# Reading an antibody interface with a bacterial mRNA interferase

The target is a bacterial mRNA interferase, an enzyme that cuts messenger RNA. The site of interest spans strands and loops, mixing acidic, basic and hydrophobic side chains.

Target sequence: MTDFKQRDIYWIDLEPTKGAETRKLRPCVIIQSDLVNVQSRTVIVAPLLLQHKPWPFAVNLEPTEKNGLDKDRHINLKQLRAVDISRIGKKQGRLENRYKDPIKAALMIIFDL

The binder is an antibody Fv, made of heavy chain (HC) and light chain (LC) variable domains.

Starting sequences: VH: QVQLVQSGAEVKKPGSSVKVSCKASGYTFTSGNIEWVRQAPGQGLEWMGIIYTGDGSTDYNQRFKGRVTITADESTSTAYMELSSLRSEDTAVYYCARSPPKGISYYDLWGQGTLVTVSS VL: DIVMTQTPLSLSVTPGQPASISCRSSQSLDSDEGYGLLHWYLQKPGQSPQLLIYEISKRASGVPDRFSGSGSGTDFTLKISRVEAEDVGVYYCMQSRYRSDTFGQGTKLEIK

A model of the two together, with the target as the first chain:
């Protein structure tokens, strides 16, 4: 059984969508804690969008061998989404541990915590 | 020379197992994933599974999940595919292929194929 | 699984003439940032498959420019501008959208 761990990066099909929601197949990072990954058919993910952004809630990523990205991106934590595991495609890589604190800070901003 | 070289042809009885090897040479083993595809006589291509060489994780076509095991040995740059509980329908040529470690999957390098014949 | 349907299944072409092979997917193969999820392989008689076109339209190393690929959504085409004797074999399209890769049934190209 494939085990979808926190900070794994996969190609994930985000359709169907509405309006300004992120669509199509794109790299996404698993955001949820491994502790809540108990017999669930869903995982909470955030899309990785192109380019760095200056926003305090954007987590900017550089391509590395470990994360498998080929372009500068940012994690769009405003578009957290629970997706069915049937939407998940090939593994791209794994996000480096140093991004845990930036993700936490961005989520605190987004949720006013 | 960049290549994938597979083990030789095998003749097996129903109910037994086969383990096909795929040795990579001429490139860094972890710079590409290894995928397995089979082709029954006169038939098309069927994907069996993948090993992500960077971390050793695997994923399988659900049609084979109970019977196929894919492994790799980085120290020898060799991937293996083991198919158990063989049936006559498993008679096929088995290929290993390399796919990119990042981006999307396509097979830019193929092994020569290994014929596995399952006969009673 | 995404079903890939190739047409025609067999093609007989006079040397020097063009050839066209269609591949249709049961679901859209559109992706982020223009990554192509549709690829073409050629299996020459008695050989392993070899990569011909990747990401819809990119030619693999060493592939002549008489081969071209195009398409989007669910409809894709491989074209050979001038068929040569060395082009004989079975052509397969493959999609890589989800965890399972799937292939078309193949199109056998023969010289008449």
């Amino acid at each position: 059984m494939t085990d979808f761990k926190q900070r794994d990066i996969y190609w994930i099909d985000l359709e169907p969508t509405k309006g300004a929601e992120t669509r199509k197949l794109r790299p996404c990072v698993i955001i949820q804690s491994d502790l809540v990954n108990v017999q669930s058919r869903t995982v909470i993910v955030a899309p990785l969008l192109l380019q760095h952004k200056p926003w305090p809630f954007a987590v900017n990523l550089e391509p590395t061998e470990k994360n498998g990205l080929d372009k500068d991106r940012h994690i769009n934590l405003k578009q957290l989404r629970a997706v069915d595991i049937s939407r998940i495609g090939k593994k791209q890589g794994r996000l480096e541990n140093r991004y845990k604190d930036p993700i936490k800070a961005a989520l605190m901003i987004i949720f006013d915590l | 020379q960049v290549q994938l070289v597979q083990s030789g042809a095998e003749v097996k009885k129903p109910g037994s197992s086969v383990k096909v090897s795929c040795k990579a040479s001429g490139y860094t083993f972890t710079s590409g994933n290894i995928e397995w595809v089979r082709q029954a006589p006169g038939q098309g291509l069927e994907w069996m599974g993948i090993i992500y060489t960077g971390d050793g994780s695997t994923d399988y076509n659900q049609r084979f999940k109970g019977r196929v095991t894919i492994t790799a040995d980085e120290s020898t740059s060799t991937a293996y595919m083991e198919l158990s509980s063989l049936r006559s329908e498993d008679t096929a040529v088995y290929y290993c292929a390399r796919s990119p470690p990042k981006g999307i999957s396509y097979y830019d390098l193929w092994g020569q194929g290994t014929l596995v014949t399952v006969s009673s | 699984d995404i079903v890939m349907t190739q047409t025609p299944l067999s093609l007989s072409v006079t040397p020097g003439q063009p050839a066209s092979i269609s591949c249709r997917s049961s679901q859209s193969l559109d992706s982020d940032e223009g990554y192509g999820l549709l690829h073409w392989y050629l299996q020459k008689p008695g050989q392993s498959p070899q990569l011909l076109i990747y990401e819809i339209s990119k030619r693999a190393s060493g592939v002549p420019d008489r081969f071209s690929g195009s398409g989007s959504g669910t409809d894709f085409t491989l074209k050979i501008s001038r068929v040569e004797a060395e082009d004989v074999g079975v052509y397969y399209c493959m999609q890589s959208r989800y965890r399972s890769d799937t292939f078309g049934q193949g199109t056998k190209l023969e010289i008449k």

Binder residues carry an HC or LC label, and unlabelled residues belong to the target. Numbering runs sequentially along each chain. All structures and binding outcomes here are computed, and none has been measured. Each step makes substitutions in the template, meaning the best design so far.

## 1. HC Y52F

Q: HC Y52 rests against K91 and hydrogen-bonds to its backbone. Is the HC Y52F variant a stronger binder than the starting design?

A: Yes, it is predicted to be much stronger, and it becomes the template. The ring now lies along K91, Q92 and G93. Nearby, HC S57 and HC D59 gain hydrogen bonds to K91, while HC D55 loses its salt bridge there. Dropping the hydroxyl probably lets the ring settle against more of the surface.

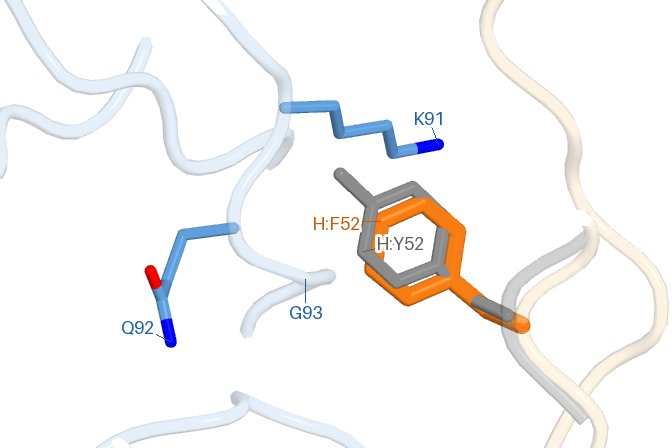
HC Y52F is shown near K91, Q92 and G93, with the old binder laid onto the new pose, the old side chain gray, the new one orange and target residues blue. Throughout, dashed lines are the polar contacts of just the one model drawn; the text follows the consensus of the predictions, so the two can differ.

## 2. LC D30V and LC Y98G

Q: LC D30 touches T22, and LC Y98 touches L25. Should we worry that LC D30V with LC Y98G might wreck binding?

A: No, predicted binding improves greatly, and both carry forward. LC V30 has no lasting target contact, but LC G98 forms a backbone-to-backbone hydrogen bond with K90, and LC E33 gains a salt bridge to R26. Glycine may let its loop approach more closely, though either substitution could drive the gain.

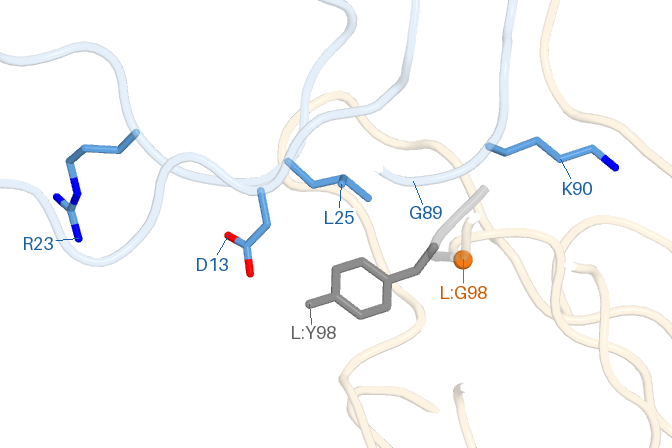
LC Y98G is shown with D13, R23, L25, G89 and K90.

## 3. HC F52Y

Q: HC F52 lies along K91, Q92 and G93. Is restoring tyrosine with HC F52Y beneficial, detrimental or neutral?

A: Detrimental, by prediction, so phenylalanine stays. Tyrosine regains its hydrogen bond to the K91 backbone but leaves Q92 and G93. As in step 1, broader ring contact seems worth more than that bond.

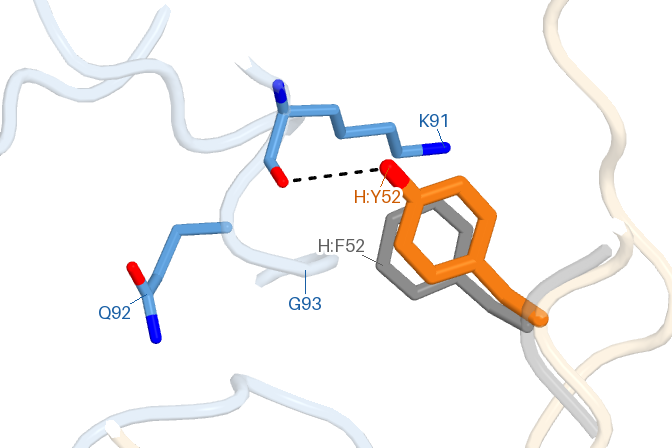
HC F52Y is shown with K91, Q92 and G93.

## 4. HC F52T and LC Y35Q

Q: HC F52 covers K91 through G93, while LC Y35 touches W11 and hydrogen-bonds to D70. How does HC F52T with LC Y35Q compare with the template?

A: It is predicted to underperform by a wide margin, and neither is kept. HC T52 holds no steady contact, and LC Q35 only grazes W11, D70 and R73. Smaller polar side chains probably cannot replace the broad faces of the rings, although the separate costs are unknown.

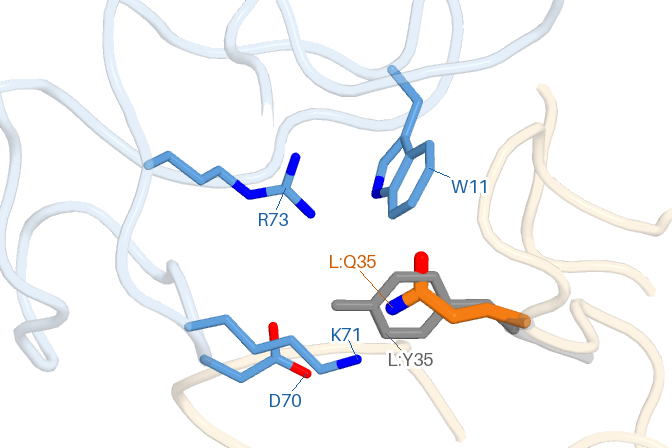
LC Y35Q is shown with W11, D70, K71 and R73.

## 5. HC P101K

Q: HC P101, in CDR-H3, sits against E65. Is HC P101K bad news for binding?

A: No, the prediction is neutral, and the template stands. Lysine also touches E65 but forms no salt bridge, which may explain why the opposite charge adds nothing.

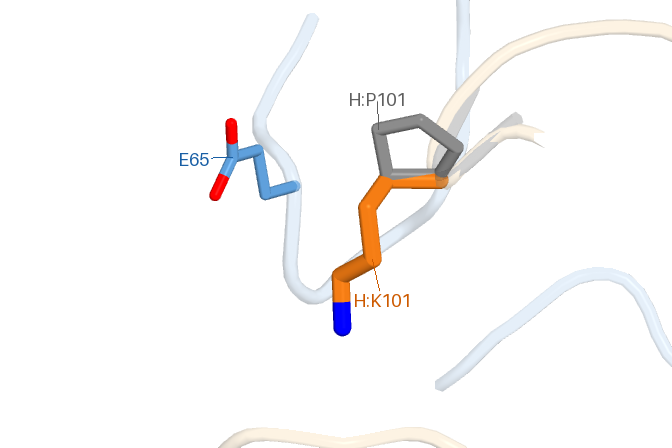
HC P101K is shown with E65.

## 6. HC G54V and LC L37F

Q: HC G54 only brushes K66, as LC L37 does L25. Where does the variant with HC G54V and LC L37F land relative to the template?

A: Above it in predicted binding, so both carry forward. HC V54 rests against K66, neighbouring HC D55 gains a salt bridge to that lysine, and LC F37 reaches W11 and L25. The larger hydrophobic side chains probably fill loose spots, but their contributions cannot be separated.

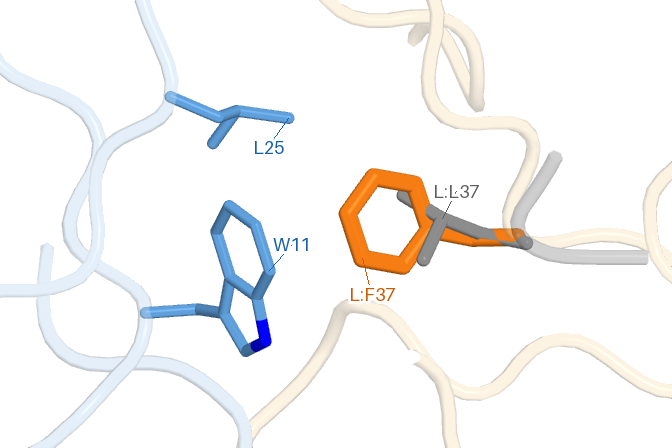
LC L37F is shown with W11 and L25.

## 7. HC P101Q and LC S28G

Q: HC P101 touches E65, and LC S28 skims the target loop from A20 to R23. Do HC P101Q and LC S28G make a stronger binder?

A: No, it is predicted to be equivalent, and neither is kept. Glutamine still meets E65, and glycine lightly brushes A20 and T22. Both positions appear tolerant.

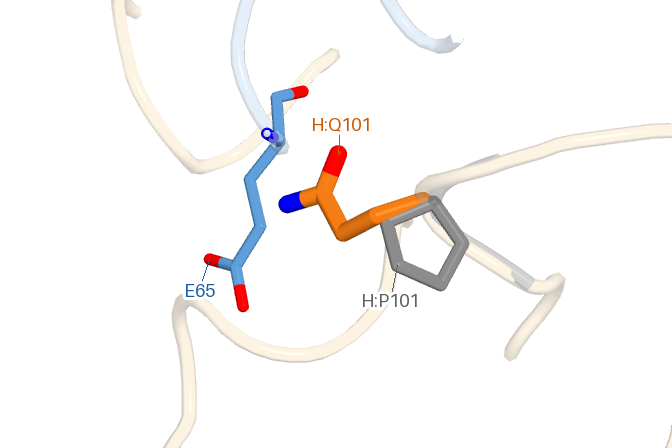
HC P101Q is shown with E65.

## 8. HC G103D and LC F37S

Q: The backbone of HC G103 hydrogen-bonds to G68 and Q92, while LC F37 contacts W11 and L25. Are HC G103D and LC F37S cause for concern?

A: Yes, binding is predicted to worsen sharply, so the template stays. LC S37 loses the ring's contacts. HC D103 gains hydrogen bonds and a salt bridge to R73, but sits near the like-charged D70, and HC K102 loses touch with P63 and T64. Repulsion, lost hydrophobic contact or both may outweigh the new bonds.

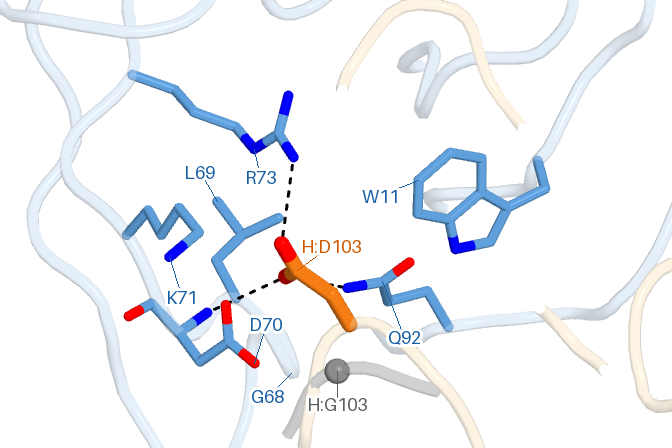
HC G103D is shown with target residues including W11, G68, D70, R73 and Q92.

## 9. HC K102R and HC G103A

Q: HC K102 lies along P63 to E65 and G68 to D70, while HC G103 bonds to G68 and Q92. Is HC K102R with HC G103A beneficial, detrimental or neutral?

A: Neutral in the model, and neither is kept. Arginine retains all of lysine's partners except P63. Alanine keeps the G68 bond, trades the Q92 bond for one to W11 and touches D70, while HC I104 leaves W11. The gains and losses seem to cancel.

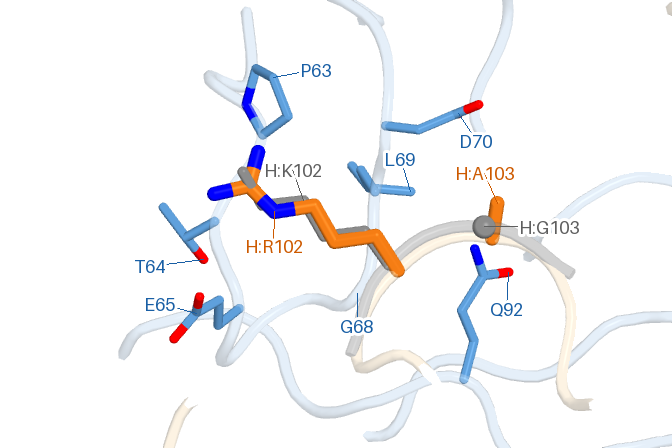
HC K102R and HC G103A are shown with P63 to E65, G68 to D70, and Q92.

## 10. HC G32Y and HC S57D

Q: HC G32 has no steady target contact, and HC S57 just grazes K91. How do HC G32Y and HC S57D affect the binder?

A: It is predicted to match the template, which stays. The tyrosine finds no partner. HC D57 forms a salt bridge with K91 but also approaches D8, so repulsion may offset attraction.

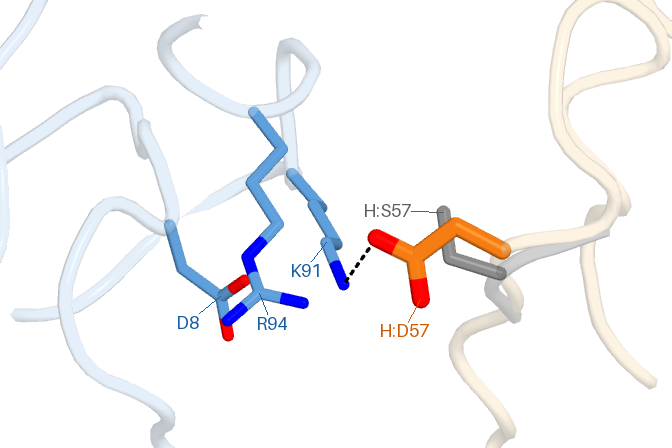
HC S57D is shown with D8, K91 and R94.

## 11. LC R97K

Q: LC R97 forms a salt bridge with D13, touches L25, bonds to the K90 backbone and sits near the positive R23. Does LC R97K spell trouble?

A: No, predicted binding holds steady, and arginine stays. Lysine keeps the D13, L25 and K90 interactions without the close approach to R23. Either positive side chain appears to serve.

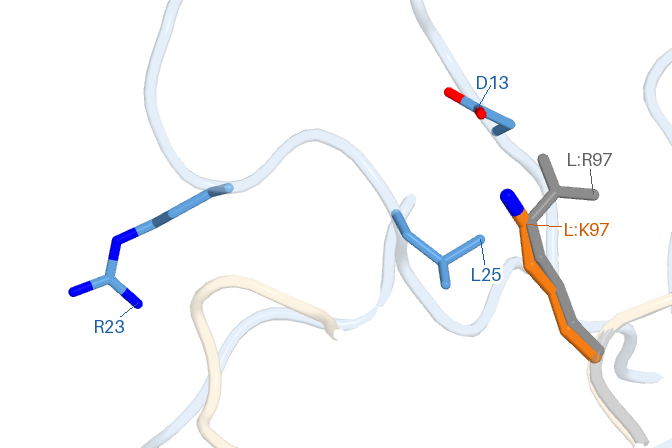
LC R97K is shown with D13, R23 and L25.

## 12. HC T30R

Q: HC T30, in CDR-H1, makes only glancing contact with E65. Where does HC T30R land relative to the template?

A: On par in the prediction, and it is not kept. Arginine also merely skims E65, probably too loosely for its charge to matter.

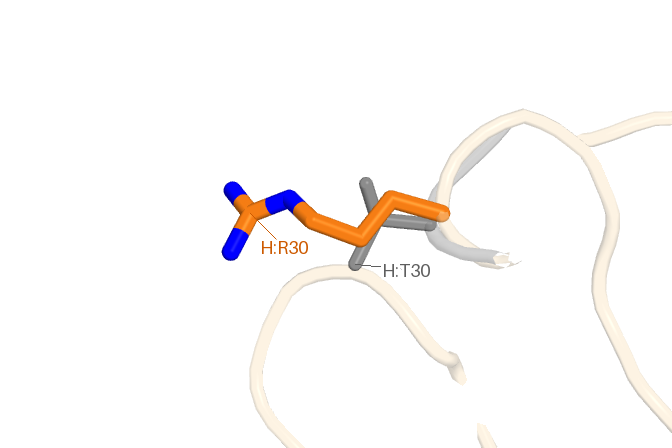
HC T30R is shown with no target residue close enough to draw.

## 13. HC D59E

Q: HC D59 rests against K91. Is the HC D59E variant a stronger binder?

A: No, its computed binding is equivalent, and the template stands. The longer side chain still touches K91 and adds a hydrogen bond to Y10. However, HC F52 loses G93 and HC T58 loses its backbone bond to K91, suggesting an even trade.

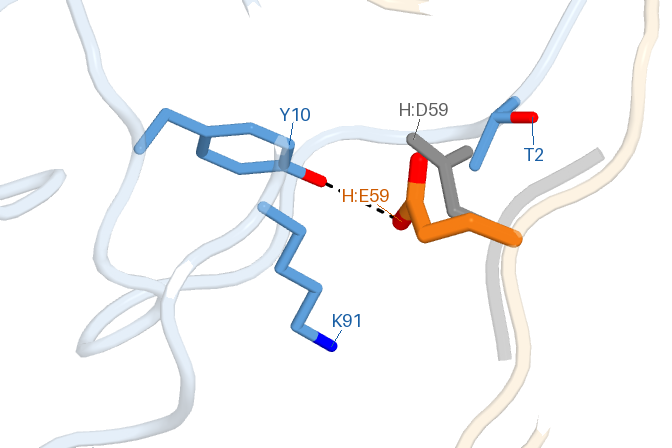
HC D59E is shown with T2, Y10 and K91.

## 14. LC E33V and LC S96W

Q: LC E33 forms salt bridges with R26 and R73 and touches L50, while LC S96 brushes K90. Should LC E33V with LC S96W worry us?

A: Yes, binding is predicted to worsen, and neither is kept. Valine touches W11 and R26, and tryptophan reaches W11 and K90. But the glutamate's salt bridges vanish, as does the one from LC D32 to R26. The added hydrophobic contact probably fails to repay that loss, though neither substitution is tested alone.

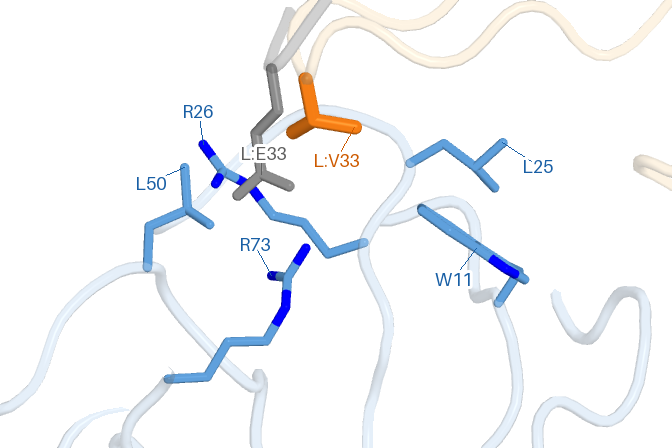
LC E33V is shown with W11, L25, R26, L50 and R73.

## What this target wants

The best design is the template from step 6, carrying HC Y52F, HC G54V, LC D30V, LC L37F and LC Y98G. It is predicted to bind far better than the start, with a confidently modelled interface.

Final sequences: VH: QVQLVQSGAEVKKPGSSVKVSCKASGYTFTSGNIEWVRQAPGQGLEWMGIIFTVDGSTDYNQRFKGRVTITADESTSTAYMELSSLRSEDTAVYYCARSPPKGISYYDLWGQGTLVTVSS VL: DIVMTQTPLSLSVTPGQPASISCRSSQSLVSDEGYGFLHWYLQKPGQSPQLLIYEISKRASGVPDRFSGSGSGTDFTLKISRVEAEDVGVYYCMQSRGRSDTFGQGTKLEIK

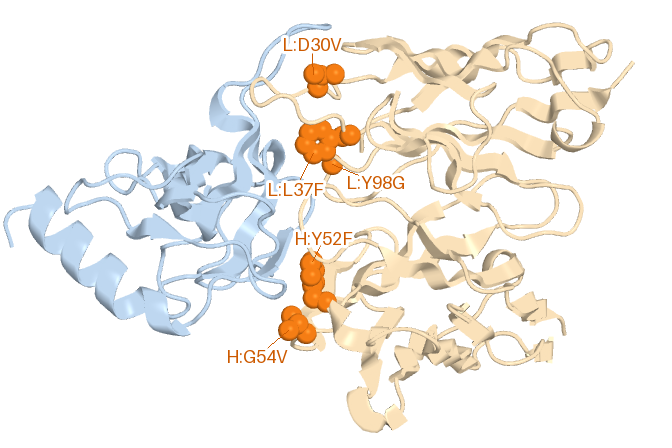
The final complex shows the target in pale blue and the binder in pale orange, with side chains that differ from the start as orange spheres.

The predictions favor aromatic rings against K91 to G93 and around W11. Phenylalanine at HC 52 has the clearest support, outranking tyrosine in both directions. LC Y35, LC F37 and the hydrophobic HC V54 are supported only by paired substitutions.

The favored interface also matches charges: HC E35 and LC D101 face K90, HC D55 faces K66, LC D32 and LC E33 face the R26 and R73 patch, and arginine or lysine at LC 97 faces D13. Small residues appear to suit LC 98 and HC 103, where the backbones meet.

The predictions argue against shrinking the interface rings to small polar groups, placing an acid at HC 103 beside D70, or removing the charge at LC 33, although each warning comes from a paired change. They show little to gain from the substitutions tried at HC 30, HC 32, HC 101 and LC 28.